# Shaping a minibinder against a GntR-type protein

The target is an HTH gntR-type domain-containing protein from Actinomycetes, a member of a family of bacterial transcription regulators that hold DNA with a helix-turn-helix motif.

Target sequence: MPPAQTPASRADVVCEALRRAILDGVLQPGQPLVERELADMLGVSKTPVREALKQLRSTGLVEVVSFQGVRVRELDADYVGKLYAARASTEPSAVRLAVQRLGATEHAAAHTALQTAAECASRGDRTGMGIANRAFHRVLYTASDNGFLCDFLDRLQDLTAFAATTGWRLRATFEQEAAEHAAILAAVEQGDADLAERLAREHIEKAARTLSETLPDAGHEG

The site lies mostly on helices and loops near the target's N-terminus. Its nonpolar surface includes Val13, Ala21, Val26, Leu27, Met41, Leu42 and Val44, and its charged residues include Arg10, Arg20, Asp24, Glu37 and Asp40. The binder is a 65-residue miniprotein that meets this surface with its second and third helices.

Starting design: SYFDRNDPVVQRARAQAAGYIKNENDLLYFFDLVFLWQADGIDDADELARRFRYYMERYAELGAR

In silico complex, binder last:
């Protein structure tokens, strides 16, 4: 028998477990993260936990707050509005560039991502939906073949998944968003760069408005 | 040393923890955590299963907060 694949590092395993707990809403926005408690729960020393929390900080899912320590990032309407404004400024242009580069062409990986998202939705798996939706958008913007755009947008992926899964727990909008994704993909595969860019921008801006209406205001005590 | 989902110890631990593995995501976490613990030298199916049940109970407690 061929040997099994080499295991991921201890910090990588812890990081993935914590990332999914955040996306699942088990670790909620603003929740304190205590290294000893997490290490006890995971059956590991504090070192891989500390390293995983550093990785989660670099993605924005976790933040350090003076005198309070480490916590899951707070999500409010202001923070998410800025996140989606950054996407709206960049991602639609990356989609246009992808269409200009490749023309009318099929994107099998994008179809697979949408099908996976629909399957996750049918079984109530919001984390899987978020991950699959991020994969769909990533297929499109990486087809631009522009490393600056890809690196920037990749840094927003975890926070976008977090905002989306949080929003879906509060307000069910998945079927409408799925229709918007399908329309974007159709425009991309037809080689219509103007339409693809416009639909991507409208989708991101609509999602931002929906989240703004769903999430608390900045500084809100709810 | 090597990641092997077919390891008889891992399969026995999976069977003992089956009540805590409700879906494909739970199964993925099970394998990741068990291999992490095996790398720490824990290669007893009963102990691997007990650790996973403890993890899932703590995970559920976090969700109930």
């Amino acid at each position: 028998m061929p040997p099994a694949q080499t295991p991921a590092s201890r910090a990588d395993v812890v990081c993935e477990a914590l990332r999914r707990a955040i996306l699942d809403g088990v670790l909620q926005p603003g929740q304190p993260l205590v290294e000893r408690e997490l290490a006890d729960m995971l059956g590991v020393s504090k070192t891989p936990v500390r390293e995983a929390l550093k990785q989660l900080r670099s993605t924005g899912l976790v933040e350090v707050v003076s005198f309070q320590g480490v916590r899951v990032r707070e999500l409010d309407a202001d923070y998410v509005g800025k996140l989606y404004a950054a996407r709206a400024s960049t991602e639609p242009s990356a989609v246009r560039l992808a269409v200009q580069r490749l023309g009318a062409t099929e994107h099998a990986a994008a179809h697979t991502a949408l099908q996976t998202a629909a399957e996750c939705a049918s079984r109530g798996d919001r984390t899987g939906m978020g991950i699959a939706n991020r994969a769909f958008h990533r297929v499109l913007y990486t087809a631009s073949d522009n490393g600056f755009l890809c690196d920037f947008l990749d840094r927003l992926q975890d926070l976008t998944a977090f905002a989306a899964t949080t929003g879906w727990r509060l307000r069910a909008t998945f079927e409408q968003e799925a229709a918007e994704h399908a329309a974007i993909l159709a425009a991309v595969e037809q080689g219509d760069a103007d339409l693809a860019e416009r639909l991507a921008r409208e989708h991101i801006e609509k999602a931002a408005r929906t989240l703004s209406e769903t999430l608390p205001d900045a500084g809100h005590e709810g | 040393s090597y990641f092997d989902r077919n390891d008889p110890v891992v399969q026995r631990a999976r069977a003992q923890a089956a009540g805590y593995i409700k879906n494909e995501n739970d199964l993925l976490y099970f394998f990741d955590l068990v291999f992490l613990w095996q790398a720490d030298g824990i290669d007893d199916a009963d102990e691997l299963a007990r650790r996973f049940r403890y993890y899932m109970e703590r995970y559920a407690e976090l969700g109930a907060r």

All structures and outcomes described here are computed, so they are plausible predictions that no measurement has confirmed. Each design makes one substitution in the working design, meaning the best sequence so far, and is compared with it.

## Where the binder's helices meet the target

Leu33→Trp enlarges a side chain on binder helix 2 that only grazes target Leu42. Predicted affinity falls sharply, and the starting sequence remains the working design. The model cannot place the variant on the target with confidence, so there are no new contacts to interpret. A likely explanation is that the rigid indole needs more room than this position offers. A lightly engaged residue does not necessarily have empty space beside it.

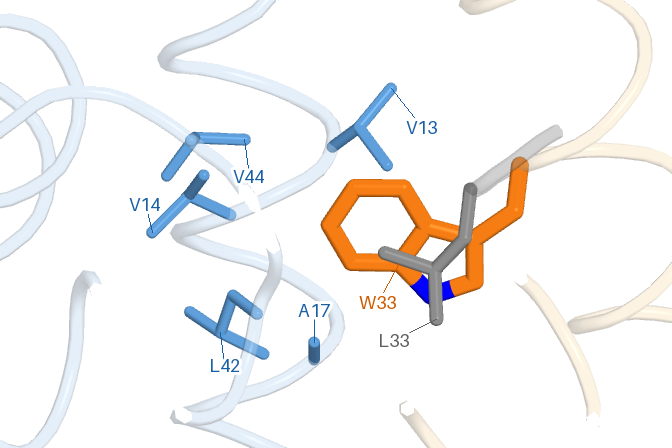
Leu33→Trp, with the old side chain in gray, the new one in orange, and target Val13, Val14, Ala17, Leu42 and Val44 in blue. Dashes in these pictures mark polar contacts in a single prediction; a bond that most other predictions lack is treated as absent in the text.

On binder helix 3, Tyr55→Asn replaces a ring that rests against target Met41 and Leu42. The calculation disfavors the substitution, and it is set aside. No reliable bound arrangement emerges. Asparagine is short and polar, and it probably cannot cover these nonpolar side chains as the ring does.

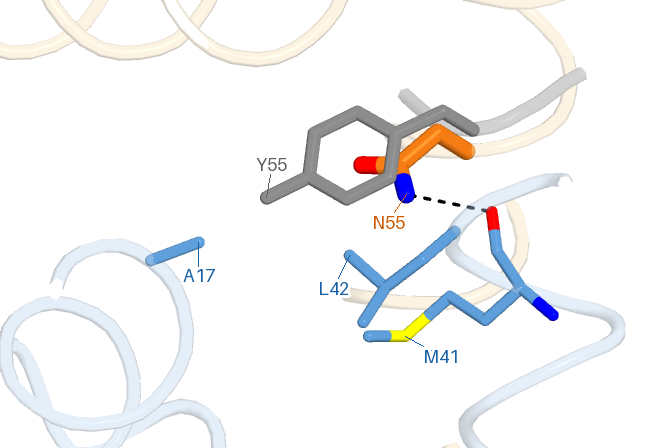
Tyr55→Asn beside target Ala17, Met41 and Leu42.

Leu36→Phe alters a helix 2 residue nestled against target Arg10, Val13 and Val44. This design underperforms in silico, so leucine stays. The binder's placement again becomes uncertain. Since both residues are hydrophobic, the likely issue is shape: a flat ring may fit poorly where a branched side chain sits comfortably.

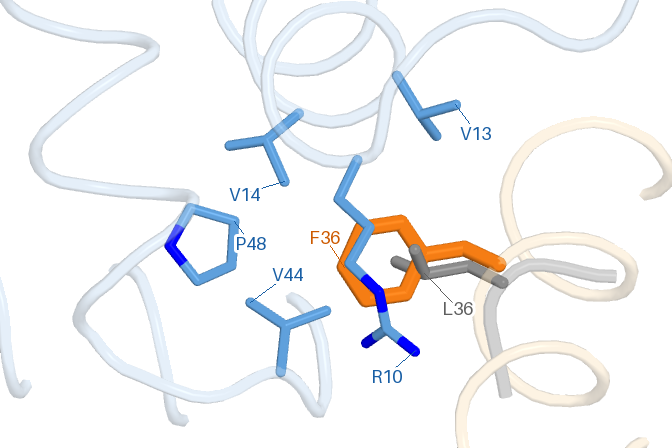
Leu36→Phe among target Arg10, Val13, Val14, Val44 and Pro48.

Tyr29→Thr, also on helix 2, exchanges a ring lying against target Arg20 for a small side chain bearing a hydroxyl. Predicted affinity rises sharply, and this becomes the working design, so Thr29 is carried forward. The threonine forms a hydrogen bond with Arg20. It may suit the site because it offers the arginine a polar partner while removing bulk that could hinder the helix's approach, though this comparison cannot separate the two effects.

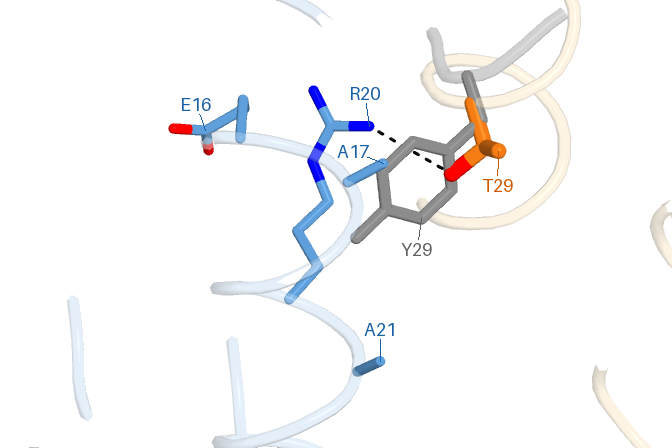
Tyr29→Thr near target Glu16, Ala17, Arg20 and Ala21.

Tyr55→Phe removes just the hydroxyl from the binder ring that covers target Met41 and Leu42. Predicted affinity is essentially unchanged, and tyrosine is retained. Phenylalanine covers the same residues, while binder Phe35 comes into contact with target Val13. Read alongside the asparagine design, this suggests that the ring does the useful work at position 55 and the hydroxyl is dispensable.

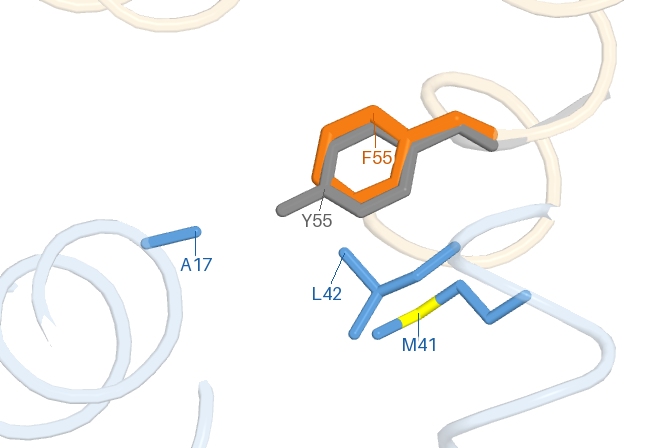
Tyr55→Phe with target Ala17, Met41 and Leu42.

## Around target Arg10 and the stretch from Asp40 to Val44

Binder Asp40→Asn neutralizes a helix 2 residue that forms a salt bridge with target Arg10. The calculation strongly disfavors it, and aspartate is kept. Asparagine still makes a hydrogen bond to Arg10, but the attraction between opposite charges is gone. Farther along the helix, target Arg20 loses its hydrogen bond with binder Thr29 and its salt bridge with binder Asp32, and bonds to binder Asn25 instead. Because the two side chains are almost the same size, charge probably matters here, perhaps also for seating the rest of the helix.

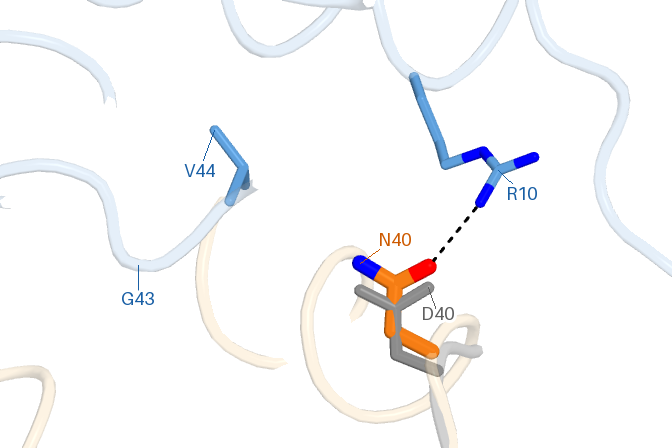
Binder Asp40→Asn beside target Arg10, Gly43 and Val44.

Arg58→Trp puts an aromatic residue on helix 3 where arginine lies along target Met41. Predicted affinity falls steeply, and the design is dropped. Tryptophan touches both Met41 and Val26 of the target, and binder Phe35 and Leu36 gain contacts with target Val13 and Val14, respectively. However, binder Tyr54 loses its hydrogen bond and its packing with target Asp40. The added nonpolar contact apparently fails to make up for what is disturbed nearby.

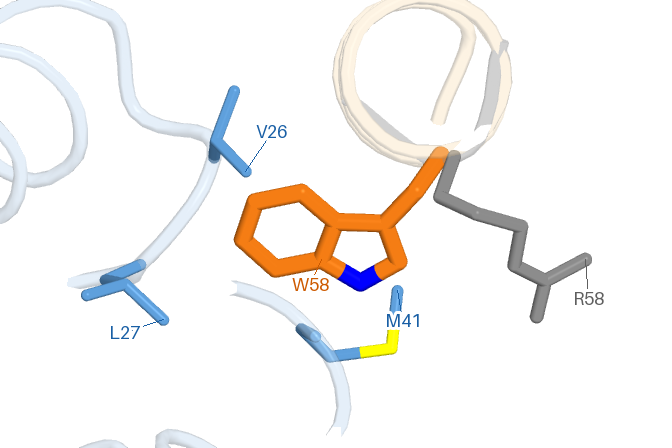
Arg58→Trp near target Val26, Leu27 and Met41, with the previous binder superimposed on the new pose.

Arg51→Gly removes a helix 3 side chain that donates a hydrogen bond to the backbone of target Gly43. The design underperforms by a wide margin in silico, so arginine remains. Glycine makes no lasting contact with the target, although binder Phe35 reaches target Val13. The missing hydrogen bond is one likely cost. Glycine also tends to destabilize helices, which could add to the penalty.

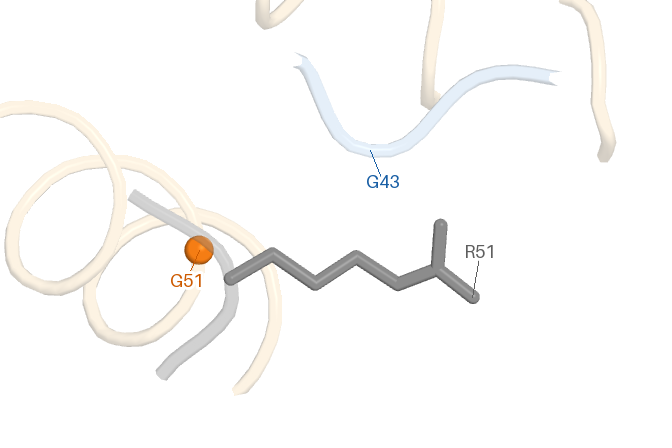
Arg51→Gly opposite target Gly43.

Tyr54→Val shortens the helix 3 residue that leans on target Asp40 and hydrogen-bonds to it. Predicted affinity falls, and the working design keeps tyrosine. Valine has no consistent target contact. Binder Arg58 gains a hydrogen bond to the backbone of target Asp40, and binder Phe35 meets target Val13, but these do not appear to compensate. The position probably benefits from tyrosine's reach and polar tip, both of which valine lacks.

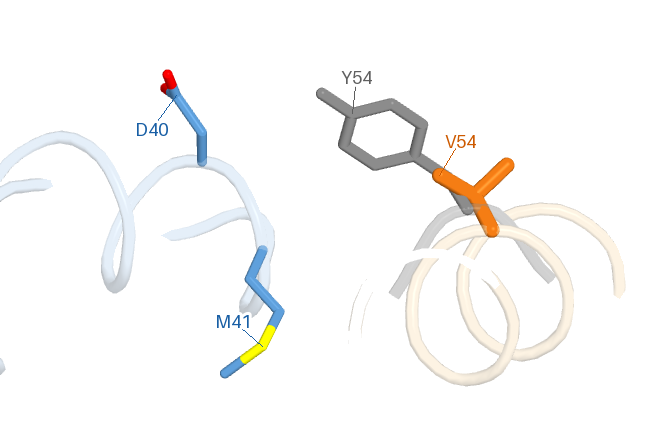
Tyr54→Val beside target Asp40 and Met41.

Leu33→Tyr returns to the helix 2 leucine, which in the working design brushes target Val13 and Leu42. This substitution is heavily disfavored by the calculation and is not adopted. As with tryptophan, the model finds no dependable pose. Tyrosine and tryptophan differ in their polar groups but share a large, rigid ring, which supports the inference that space is limited here.

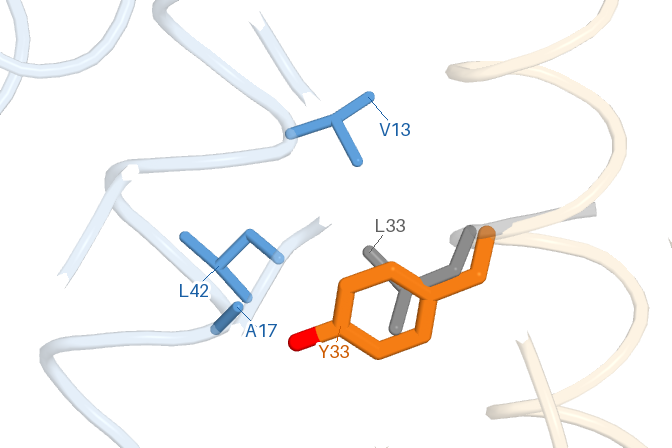
Leu33→Tyr near target Val13, Ala17 and Leu42.

## The C-terminal part of helix 3 and the tail

Gly63→Ser adds a small side chain near the end of binder helix 3, where glycine makes glancing contact with target Val26, Gln28 and Gln31. The calculation has no clear preference, and glycine stays. Serine only skims Val26, so it seems to add little. The hydrogen bond between binder Thr29 and target Arg20 also disappears without an evident cost, suggesting that this bond alone does not explain threonine's advantage.

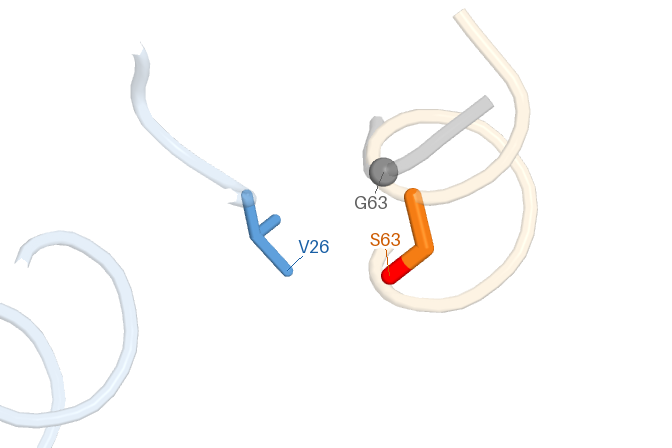
Gly63→Ser beside target Val26, with the previous binder overlaid on the new pose.

Arg58→Asn places a short, neutral amide where the binder's arginine rests on target Met41. A large fall in predicted affinity follows, and the substitution is discarded. Asparagine still touches Met41, and binder Phe35 gains contacts with target Ala8 and Val13. As in the tryptophan design, though, binder Tyr54 comes away from target Asp40. Simply touching Met41 seems insufficient, and arginine may help hold its neighbor in place.

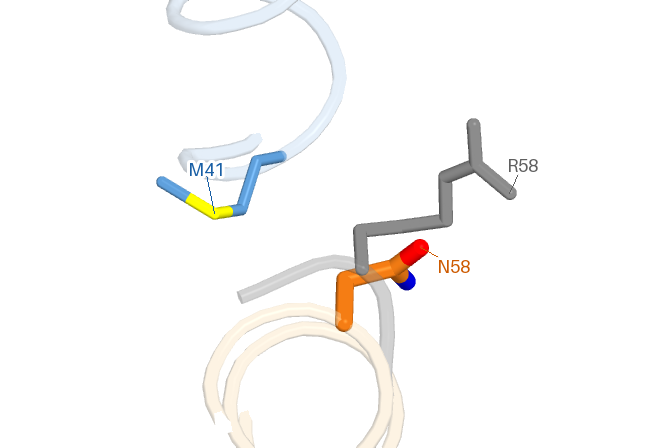
Arg58→Asn next to target Met41.

Arg65→Met removes the side-chain charge of the binder's terminal residue, which sits in a loop and forms a salt bridge with target Glu37. Predicted affinity holds about level, leaving the working design as it is. Methionine only grazes target Gln28. Binder Asp40 gains packing against target Arg10, while binder Thr29 and Asp32 lose their polar links to target Arg20. The terminal salt bridge may be worth little, as is common for ion pairs on mobile chain ends.

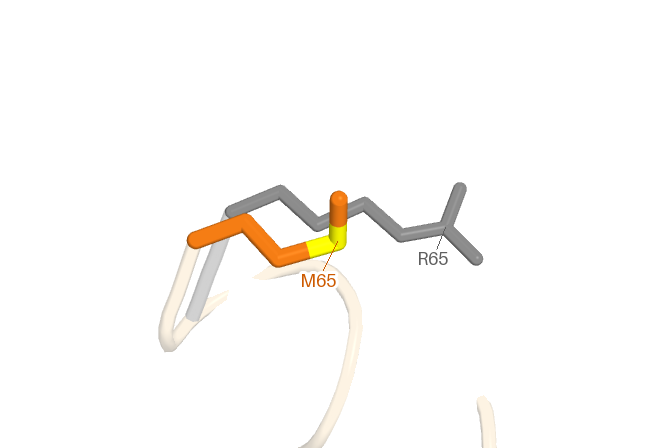
Arg65→Met, with the previous binder laid over the new pose and no target residue near enough to be shown.

Arg65→His replaces the same partner of target Glu37 with a shorter, mostly neutral side chain. The design performs about equally in silico, and arginine is again retained. Histidine gives up the salt bridge and lightly touches target Gln28, with no accompanying changes elsewhere. This is cleaner evidence that the bridge contributes little, in contrast to the one at target Arg10.

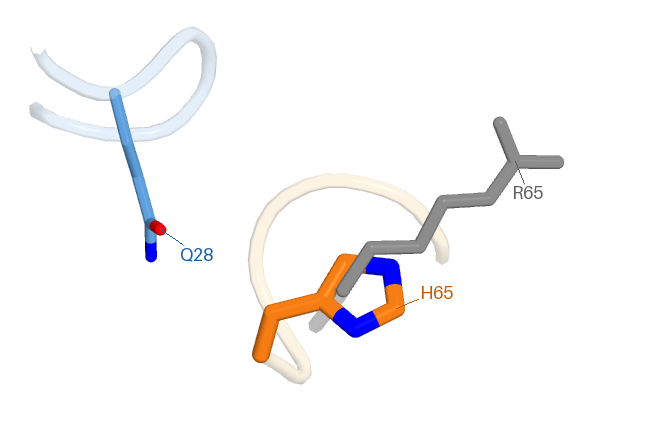
Arg65→His near target Gln28, with the previous binder superimposed on the new pose.

Arg58→Glu reverses the charge of the helix 3 residue lying against target Met41. The calculation disfavors this design, so arginine stays. Glutamate has no stable target contact, and the binder shifts. Its Asn23, Phe35 and Leu36 gain contacts with target Asp125, Val13 and Val14, respectively, while its Tyr54 leaves target Asp40 and its Tyr55 leaves target Leu42.

All three replacements at position 58 separate binder Tyr54 from target Asp40, which points to a supporting role for arginine. Charge alone is an unlikely explanation, since reversing it costs less than either neutral replacement. The contacts do not explain that difference in size.

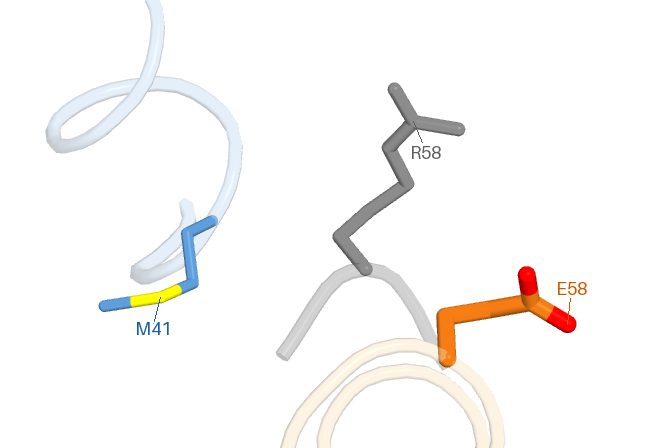
Arg58→Glu beside target Met41.

Tyr59→Leu changes a helix 3 residue that lies against target Ala21, Val26 and Met41 and, in the working design, hydrogen-bonds to the backbone of Ala21. The variant outperforms in silico and becomes the working design. Leucine gives up the hydrogen bond but keeps those nonpolar contacts and also reaches target Leu27. Elsewhere, binder Asn25 gains a hydrogen bond to target Asp24 and binder Tyr54 settles against target Met41, while binder Trp37 loses its packing with target Leu42. A branched aliphatic side chain probably fits this hydrophobic patch better than the longer, flat tyrosine.

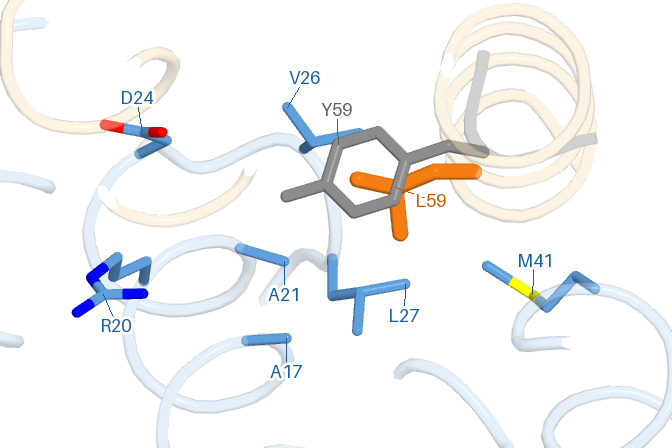
Tyr59→Leu among target Ala17, Arg20, Ala21, Asp24, Val26, Leu27 and Met41.

## The interface as a whole

The best design overall combines Tyr29→Thr and Tyr59→Leu, and its predicted affinity is far above that of the starting design. The model places it on the target with confidence.

Final design: SYFDRNDPVVQRARAQAAGYIKNENDLLTFFDLVFLWQADGIDDADELARRFRYYMERLAELGAR

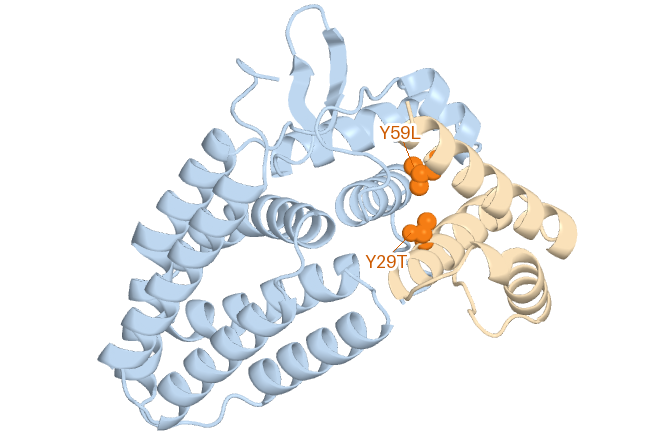
The final complex, with the target in pale blue, the binder in pale orange, and the substituted side chains Thr29 and Leu59 as orange spheres.

On binder helix 2, the predictions favor a negative charge at position 40, facing target Arg10, and a small polar residue at position 29, where threonine joins binder Asp32 in engaging target Arg20. Leucines at positions 33 and 36 suit the target's nonpolar surface around Val13, Leu42 and Val44.

On helix 3, they favor an aromatic ring at position 55 over target Met41 and Leu42, leucine at 59 against target Ala21, Val26, Leu27 and Met41, and tyrosine at 54 reaching target Asp40. Arginine is preferred at 58 and at 51, although the latter is not among the final model's steady contacts. Positions 63 and 65 tolerate the substitutions tried.

The changes to avoid, according to the predictions, are aromatic bulk at binder positions 29, 33 and 36, loss of the charge at 40, short side chains at 51, 54 and 55, and replacement of Arg58. They favor a binder that covers this target's nonpolar surface with closely fitting side chains while keeping its polar links to target Arg10 and Asp40.